# Side-chain changes in a nanobody modelled against YqfC

The target was the sporulation protein YqfC from an unclassified Candidatus Arthromitus, and the sequence used may represent one domain of it. The site centred on a largely hydrophobic strand with an accessible backbone edge, together with a neighbouring loop.

Target sequence: MGKFIDDIKDVMVNKLDIPREIVKNSYKVIIDGDEFITIENHKGILKFQSDEIILRVDGGNFIIKGSKFVIVYISGKTIKLMGNIRGVNYDQL

Starting nanobody (VHH) sequence: EVQLVESGGGLVQPGGSLRLSCTTSTSLSSFIVMGWYRQAPGKQRELVASINSNGRAFYADSMKGRFTISRDNARNTVFLEMNNLTTEDTAVYYCNASRLRSDGELDDYWGQGTQVTVSS

In silico complex, binder last:
Amino acid sequence: MGKFIDDIKDVMVNKLDIPREIVKNSYKVIIDGDEFITIENHKGILKFQSDEIILRVDGGNFIIKGSKFVIVYISGKTIKLMGNIRGVNYDQL
Amino acid sequence: EVQLVESGGGLVQPGGSLRLSCTTSTSLSSFIVMGWYRQAPGKQRELVASINSNGRAFYADSMKGRFTISRDNARNTVFLEMNNLTTEDTAVYYCNASRLRSDGELDDYWGQGTQVTVSS
């Protein structure tokens, strides 16, 4: 009976329409072809240069290396970039 | 404090044109990107156009060829020229500007919005 009550609470939390990523402050990276990269739920911009961008994310840093990076837009915790993407890395803290 | 003031909204007939203005209380060079967003009733706010500190402009696909974003650094003003307007362009239009602080945080500034209504 106690297990049943705990299961009901777990179901109610999931039915609050809170995706696990949002509850855990997960970030999301979308790469569109070889030109566009979008980062959702970043925690700040640590470096912004035309050849390297470093974003603070949950649990570490997200590093984007390439050339000719420019900002397409920023909205809340989302940033969209255009440029030549050479590589991406995640450095865990 | 940074202030953004939009003007130029109003009522226009289909096929008409409007020019929106967004005047900032600080130099435009302090922003890494500025843009125009819009929100129609019952819809999410969407990007219309943006312009970065290098002067390069980007447009949402549905706006191509009809809208032009530009900036006048001497007047601290960003413009949106809207041509060939349809009823689908009816929305509140918001000016946005973002500044990157030295600590890596973003300051995000919004105007109050200006209503654009396309109706015969």

All structures and outcomes described here were computed, and none rests on a binding measurement. Residues are numbered sequentially along each chain, not by an antibody scheme.

In the starting model, the binder used all three complementarity-determining regions (CDRs). Ile32 and Val33 of CDR1 lay against target Ile71 and Ile74, Phe58 of CDR2 covered target Val70, Val72 and Met82, and CDR3 gathered around target Ile45 in the loop. Each trial changed the binder and was compared with the running best, initially this design.

## CDR1 and CDR2 along the target strand

Trial 1 made the CDR1 change Val33Phe, which was predicted to weaken binding. The valine had fitted against target Ile71 and Ile74, whereas the variant could not be placed reliably. Both side chains are hydrophobic, so the bulk of the ring was the likelier difficulty.

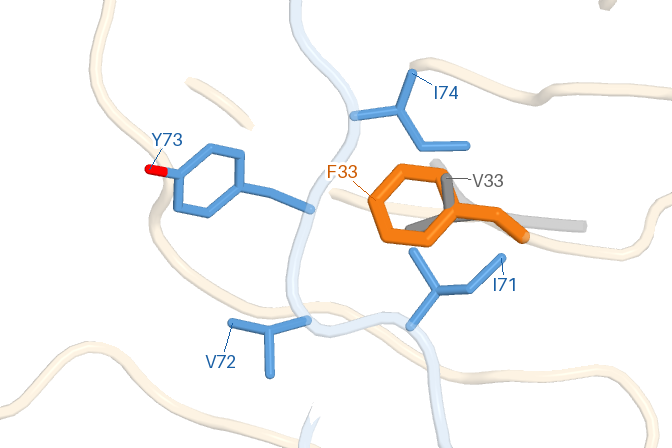
Val33Phe beside target Ile71, Val72, Tyr73 and Ile74, with the old side chain gray, the new one orange and target residues blue. Here and below, any dashes link polar atoms that lie close in one sampled model; the description keeps to bonds found in a majority of the models.

Trial 2, Phe58Tyr in CDR2, scored above the starting design and became the running best. The ring kept target Val72 and Met82 and exchanged Val70 for Phe36. Binder Asn52 gained contact with target Val70 and Ile71, including a hydrogen bond to the Ile71 backbone, while binder Arg56 lost target Met82. Tyrosine preserves aromatic packing while adding a hydroxyl, and may have seated CDR2 more favorably along the strand.

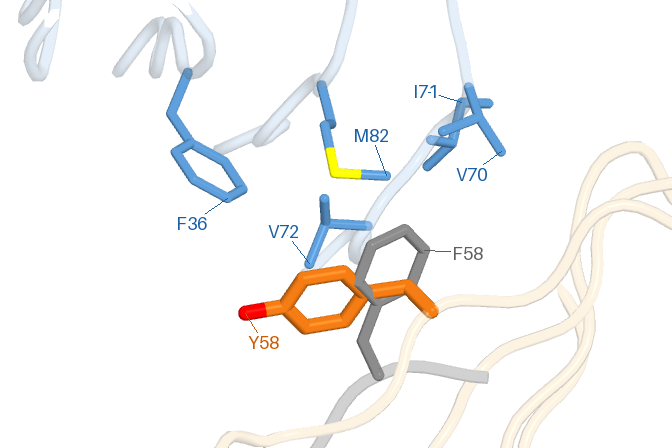
Phe58Tyr with target Phe36, Val70, Val72 and Met82.

Trial 3 combined Ile32Ala in CDR1 with Ser50Asp in CDR2 and scored far below the running best. The isoleucine had touched target Phe48 and Ile71, and the serine had hydrogen-bonded to the backbone of target Val72. No dependable binding mode remained. Lost hydrophobic surface or a charge placed against the backbone could each have been responsible.

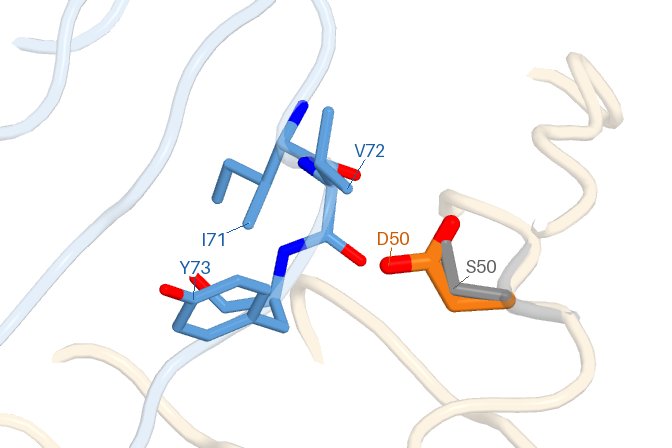
Ser50Asp, overlaid on the earlier pose, near target Ile71, Val72 and Tyr73.

## The strand edge and the neighbouring loop

In trial 4, Asn52Tyr in CDR2 and Leu100Phe in CDR3 were together predicted to be very harmful. The asparagine had engaged target Val70 and Ile71, and the leucine had rested on target Ile45. The variant's position was uncertain, perhaps because one or both aromatic rings crowded these sites.

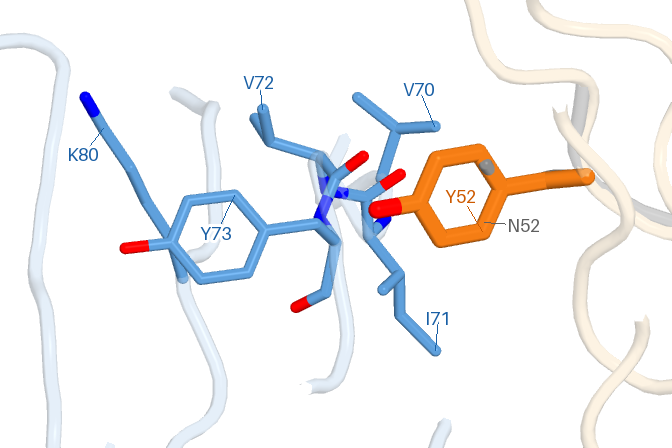
Asn52Tyr, overlaid on the earlier pose, near target Val70 to Tyr73 and Lys80.

Trial 5 paired Ile32Val in CDR1 with Gly104Met in CDR3 and was predicted to weaken binding greatly. Ile32 had met target Phe48 and Ile71, while Gly104 had shared a backbone hydrogen bond with target Ile45. Without a credible model of the new complex, the effect of shortening one side chain could not be separated from that of adding another.

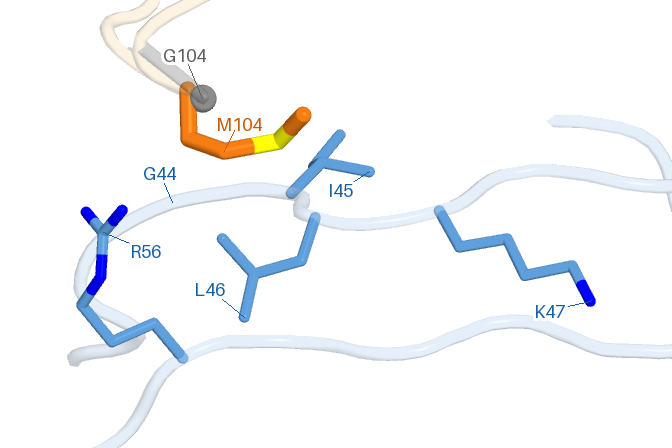
Gly104Met, overlaid on the earlier pose, near target Gly44 to Lys47 and Arg56.

Trial 6 introduced Asn96Trp and Ser98Arg into CDR3, and the variant scored far below the running best. Asn96 had made no stable contact, and Ser98 had only grazed target Ile74. The larger residues yielded no trustworthy arrangement, which suggested that a position with little target contact need not have room to spare.

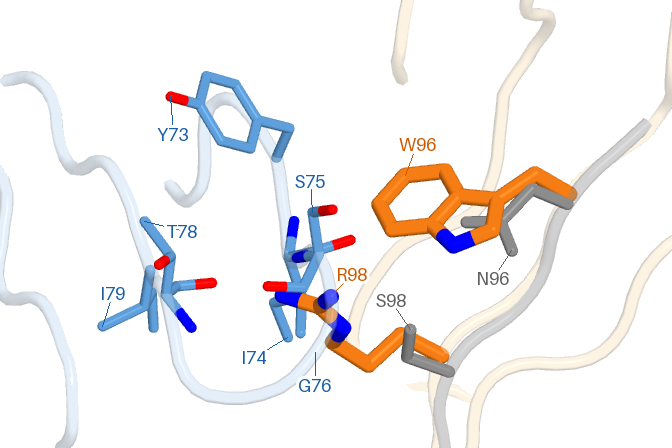
Ser98Arg and Asn96Trp, overlaid on the earlier pose, near target Tyr73 to Gly76.

Trial 7, Asn52Asp in CDR2 with Glu105Ser in CDR3, was predicted to be harmless but did not replace the running best. Aspartate, similar in shape to asparagine, kept the hydrogen bond to the backbone of target Ile71 but lost the accompanying packing. Serine gave up the glutamate's faint contact with target Lys43 and Arg56. Binder Ser50 gained a bond to the target Ile71 backbone, and framework Leu47 left target Tyr73, so gains and losses may have cancelled.

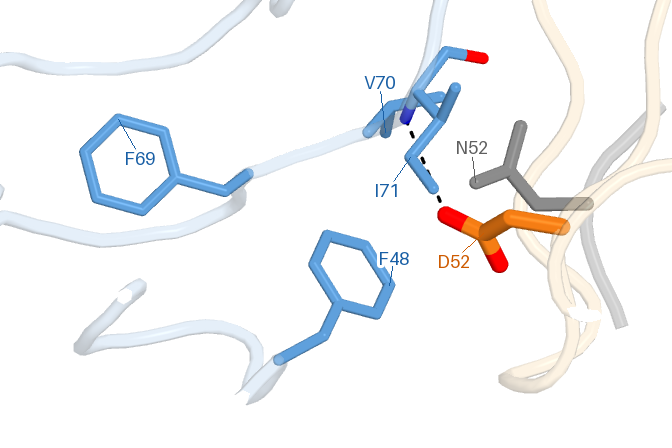
Asn52Asp with target Phe48, Phe69, Val70 and Ile71.

In trial 8, Gly104His in CDR3 scored about level with the running best and was not kept. Histidine preserved the backbone pairing with target Ile45, made a further hydrogen bond to that backbone and leaned on target Ile45 and Leu46. Binder Leu47 again lost target Tyr73. The position could evidently hold a side chain, but the added contacts brought no net gain.

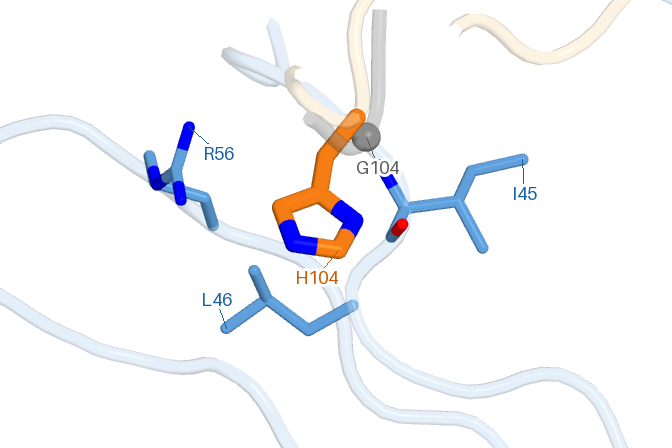
Gly104His with target Ile45, Leu46 and Arg56.

Trial 9 joined Ile32Met in CDR1 to Ser98Phe in CDR3, a pair predicted to be harmful. Methionine kept target Phe48 but traded Ile71 for Ile45, and phenylalanine settled on target Ile74. Binder Ser50 and Tyr58 gained strand contacts, but binder Val33, Leu47 and Asn52 lost their packing against target Ile74, Tyr73 and Ile71, respectively. The new contacts apparently came at the expense of existing ones.

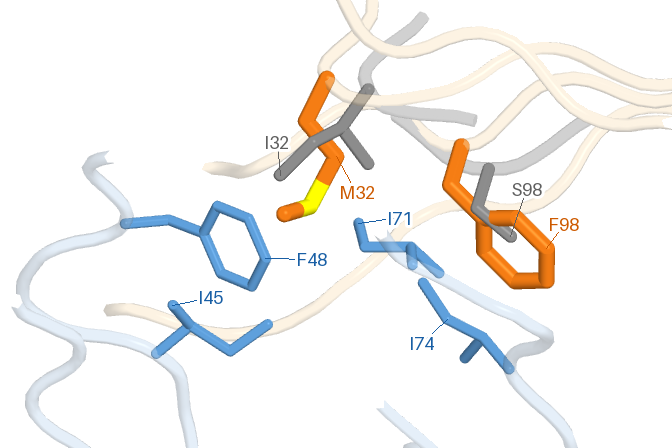
Ile32Met and Ser98Phe with target Ile45, Phe48, Ile71 and Ile74.

Trial 10 made the single CDR3 change Gly104Arg, which scored below the running best. Arginine reached target Ile45 and Leu46, as histidine had, but the backbone pairing with Ile45 disappeared. The binder also shifted, and its Asp103 lost a backbone hydrogen bond to target Arg56. The comparison suggested that these bonds mattered more than extra side-chain packing.

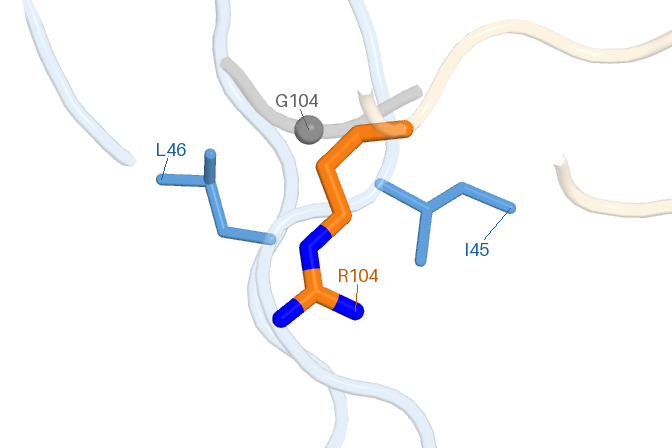
Gly104Arg with target Ile45 and Leu46.

## The CDR2 and CDR3 flanks

In trial 11, Arg56Trp in CDR2 and Ser98Leu in CDR3 were predicted to weaken binding sharply. Binder Arg56 had hydrogen-bonded to the backbone of target Lys68 and lain against target Val70, while Ser98 had brushed target Ile74. The variant found no well-defined position. A rigid indole in place of a flexible side chain, or added bulk at position 98, might explain this.

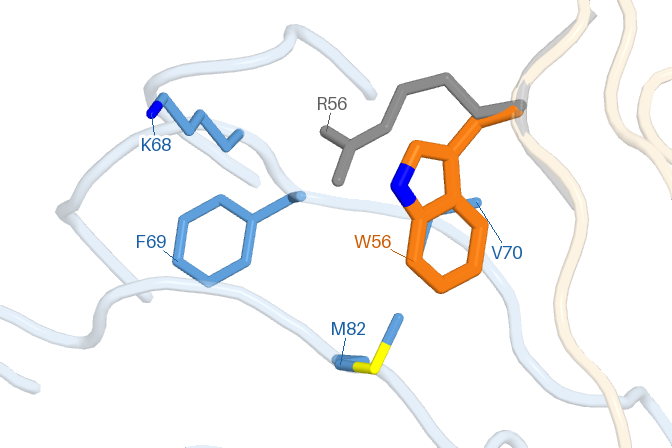
Binder Arg56Trp, overlaid on the earlier pose, near target Lys68, Phe69, Val70 and Met82.

Trial 12, Tyr58Asn in CDR2 with Leu100Phe in CDR3, scored far below the running best. The tyrosine had covered target Phe36, Val72 and Met82, and the leucine had met target Ile45. No reliable complex emerged. A small polar amide probably suited that hydrophobic patch poorly, although Leu100Phe, shared with trial 4, could also have been the cause.

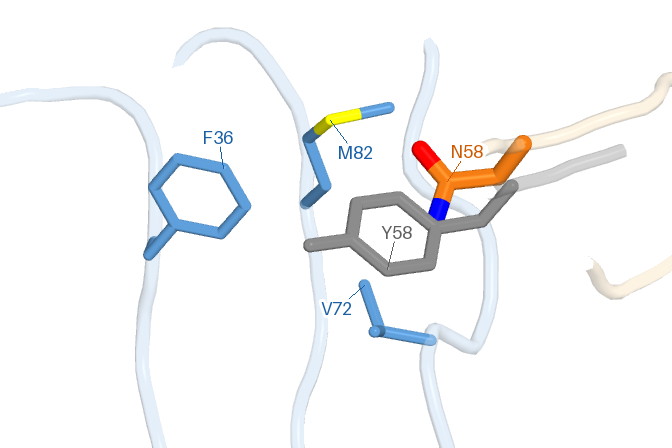
Tyr58Asn with target Phe36, Val72 and Met82.

Trial 13 combined Ala57Thr in CDR2 with Leu106Ile in CDR3 and was predicted to strengthen binding, so both changes were carried forward. Threonine lightly touched target Val70 and Met82, where alanine had made no lasting contact. Isoleucine retained the leucine's partners, target Ile45 and Ile74, and binder Ser50 gained a hydrogen bond to the backbone of target Ile71. Either β-branched residue may have refined the fit.

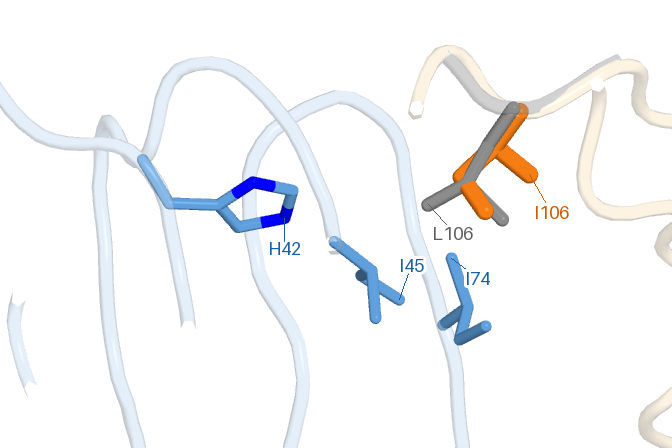
Leu106Ile with target His42, Ile45 and Ile74.

In trial 14, Arg56Gly in CDR2 and Leu100Val in CDR3 were jointly predicted to be helpful, giving a new running best. The arginine's packing against target Lys68 and Val70 dwindled to a faint touch on Val70, while valine still reached target Ile45. The contacts did not explain the gain, although smaller side chains may cost less to immobilize.

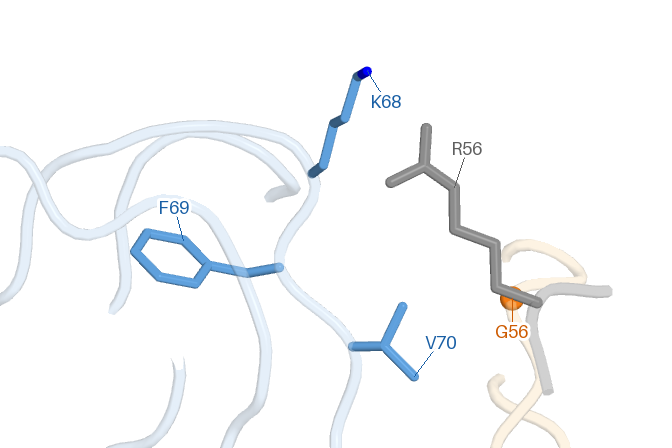
Binder Arg56Gly with target Lys68, Phe69 and Val70.

## The surface around target Ile71 and Ile74

Trial 15 placed Ile32Tyr and Val33Phe side by side in CDR1 and scored far below the running best. Tyrosine kept target Phe48 but lost Ile45 and Ile71, while phenylalanine spread along target Ile71 to Ile74. Val33Phe had already been unfavorable alone in the starting design, consistent with a preference for compact side chains here.

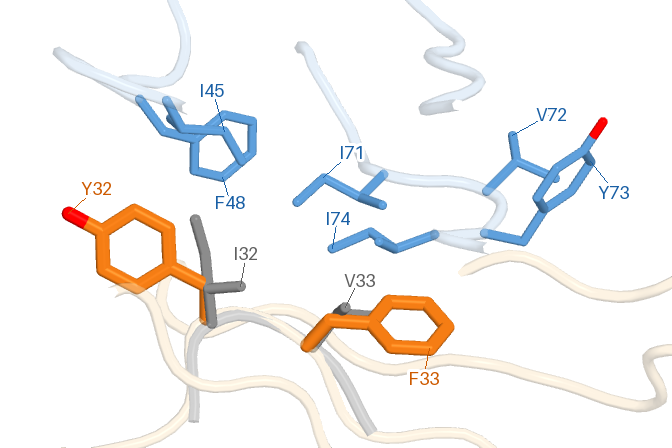
Val33Phe and Ile32Tyr with target Ile45, Phe48 and Ile71 to Ile74.

Trial 16, Ile32Leu in CDR1 with Tyr58Ile in CDR2, was predicted to be very harmful. Leucine held target Phe48 and Ile71 but no longer reached Ile45, and binder position 58 exchanged target Phe36 for Val70. Both new residues were hydrophobic, so shape probably mattered at one or both positions.

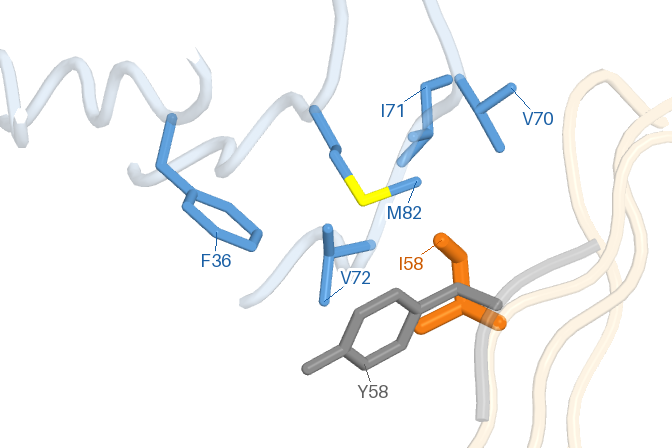
Tyr58Ile with target Phe36, Val70, Val72 and Met82.

In trial 17, Val33Thr in CDR1 and Asp108Tyr in CDR3 scored below the running best. Threonine kept the valine's contacts with target Ile71 and Ile74. Where aspartate had only skimmed the surface, tyrosine lay along target Ile74, Ser75 and Gly76 and hydrogen-bonded to the Gly76 backbone. These contacts did not account for the decline, though burying the threonine hydroxyl against isoleucines may have been costly.

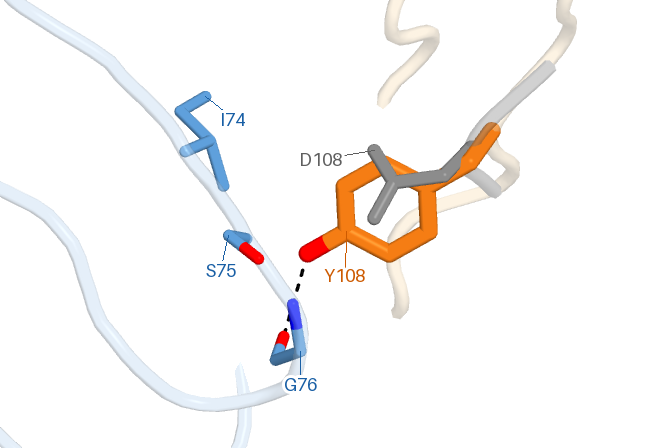
Asp108Tyr with target Ile74, Ser75 and Gly76.

Trial 18 paired Asn52Gln in CDR2 with Val100Ile in CDR3 and was predicted to weaken binding greatly. Glutamine hydrogen-bonded to the backbone of target Phe69 as well as Ile71, but lost the packing against Ile71. Isoleucine stayed on target Ile45, and binder Ser98 gained contact with target Ile74. Each change added a methylene that may have strained the fit, but the contacts left the size of the loss unexplained.

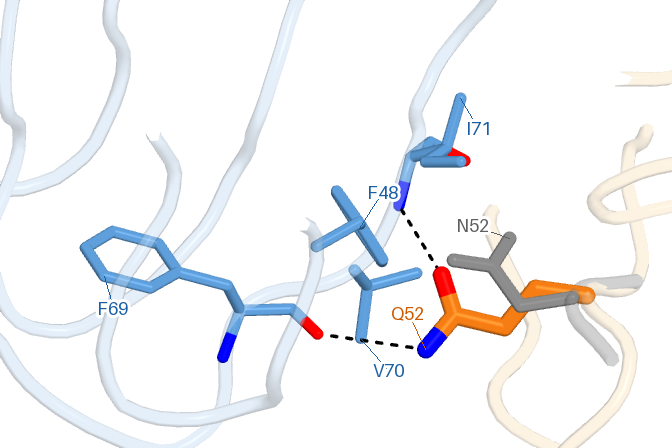
Asn52Gln with target Phe48, Phe69, Val70 and Ile71.

Trial 19 made the single CDR1 change Ile32Arg, which scored far below the running best. Arginine still met target Phe48 and Ile71 but lost Ile45. A charged group was probably ill suited to this nonpolar cluster, where isoleucine had bridged the loop and the strand.

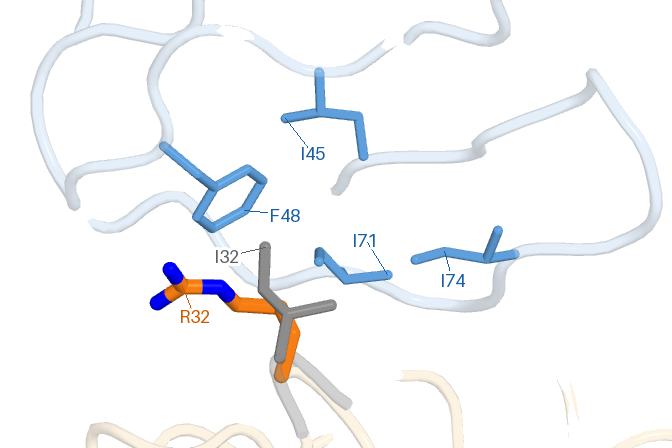
Ile32Arg with target Ile45, Phe48, Ile71 and Ile74.

## The whole interface

The overall best design came from trial 14 and carried Arg56Gly, Ala57Thr, Phe58Tyr, Leu100Val and Leu106Ile. It scored far above the starting design, and its interface was predicted with moderate confidence.

Final sequence: EVQLVESGGGLVQPGGSLRLSCTTSTSLSSFIVMGWYRQAPGKQRELVASINSNGGTYYADSMKGRFTISRDNARNTVFLEMNNLTTEDTAVYYCNASRVRSDGEIDDYWGQGTQVTVSS

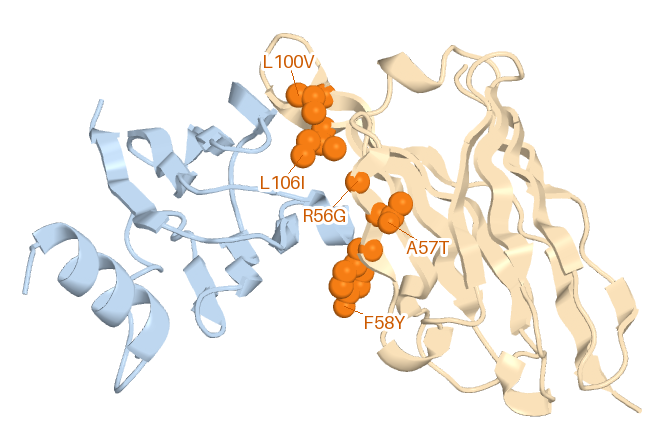
The final complex, with the target pale blue, the binder pale orange and side chains that differ from the start as orange spheres.

The predictions favored compact aliphatic side chains against target Ile45, Phe48, Ile71 and Ile74, supplied by binder Ile32, Val33, Val100 and Ile106. They also favored tyrosine at binder position 58, over target Phe36, Val72 and Met82, and this was the only gain traced to a single change. Framework Leu47 covered target Val72 and Tyr73, while binder position 56 needed no side chain.

Hydrogen bonds completed the preferred interface. Short polar residues, binder Ser50 and Asn52, engaged the backbone of target Ile71 and Val72, while binder Asp103 and Gly104 made backbone hydrogen bonds to target Arg56 and Ile45, respectively.

On the binder, the predictions disfavored arginine at positions 32 and 104 and phenylalanine at 33. Paired changes argued, less directly, against other replacements of Ile32, a charge at 50, larger residues at 52, 98 or 100, and loss of the ring at 58. Overall, they favored close hydrophobic fit and intact backbone bonding over extra contacts made by larger side chains.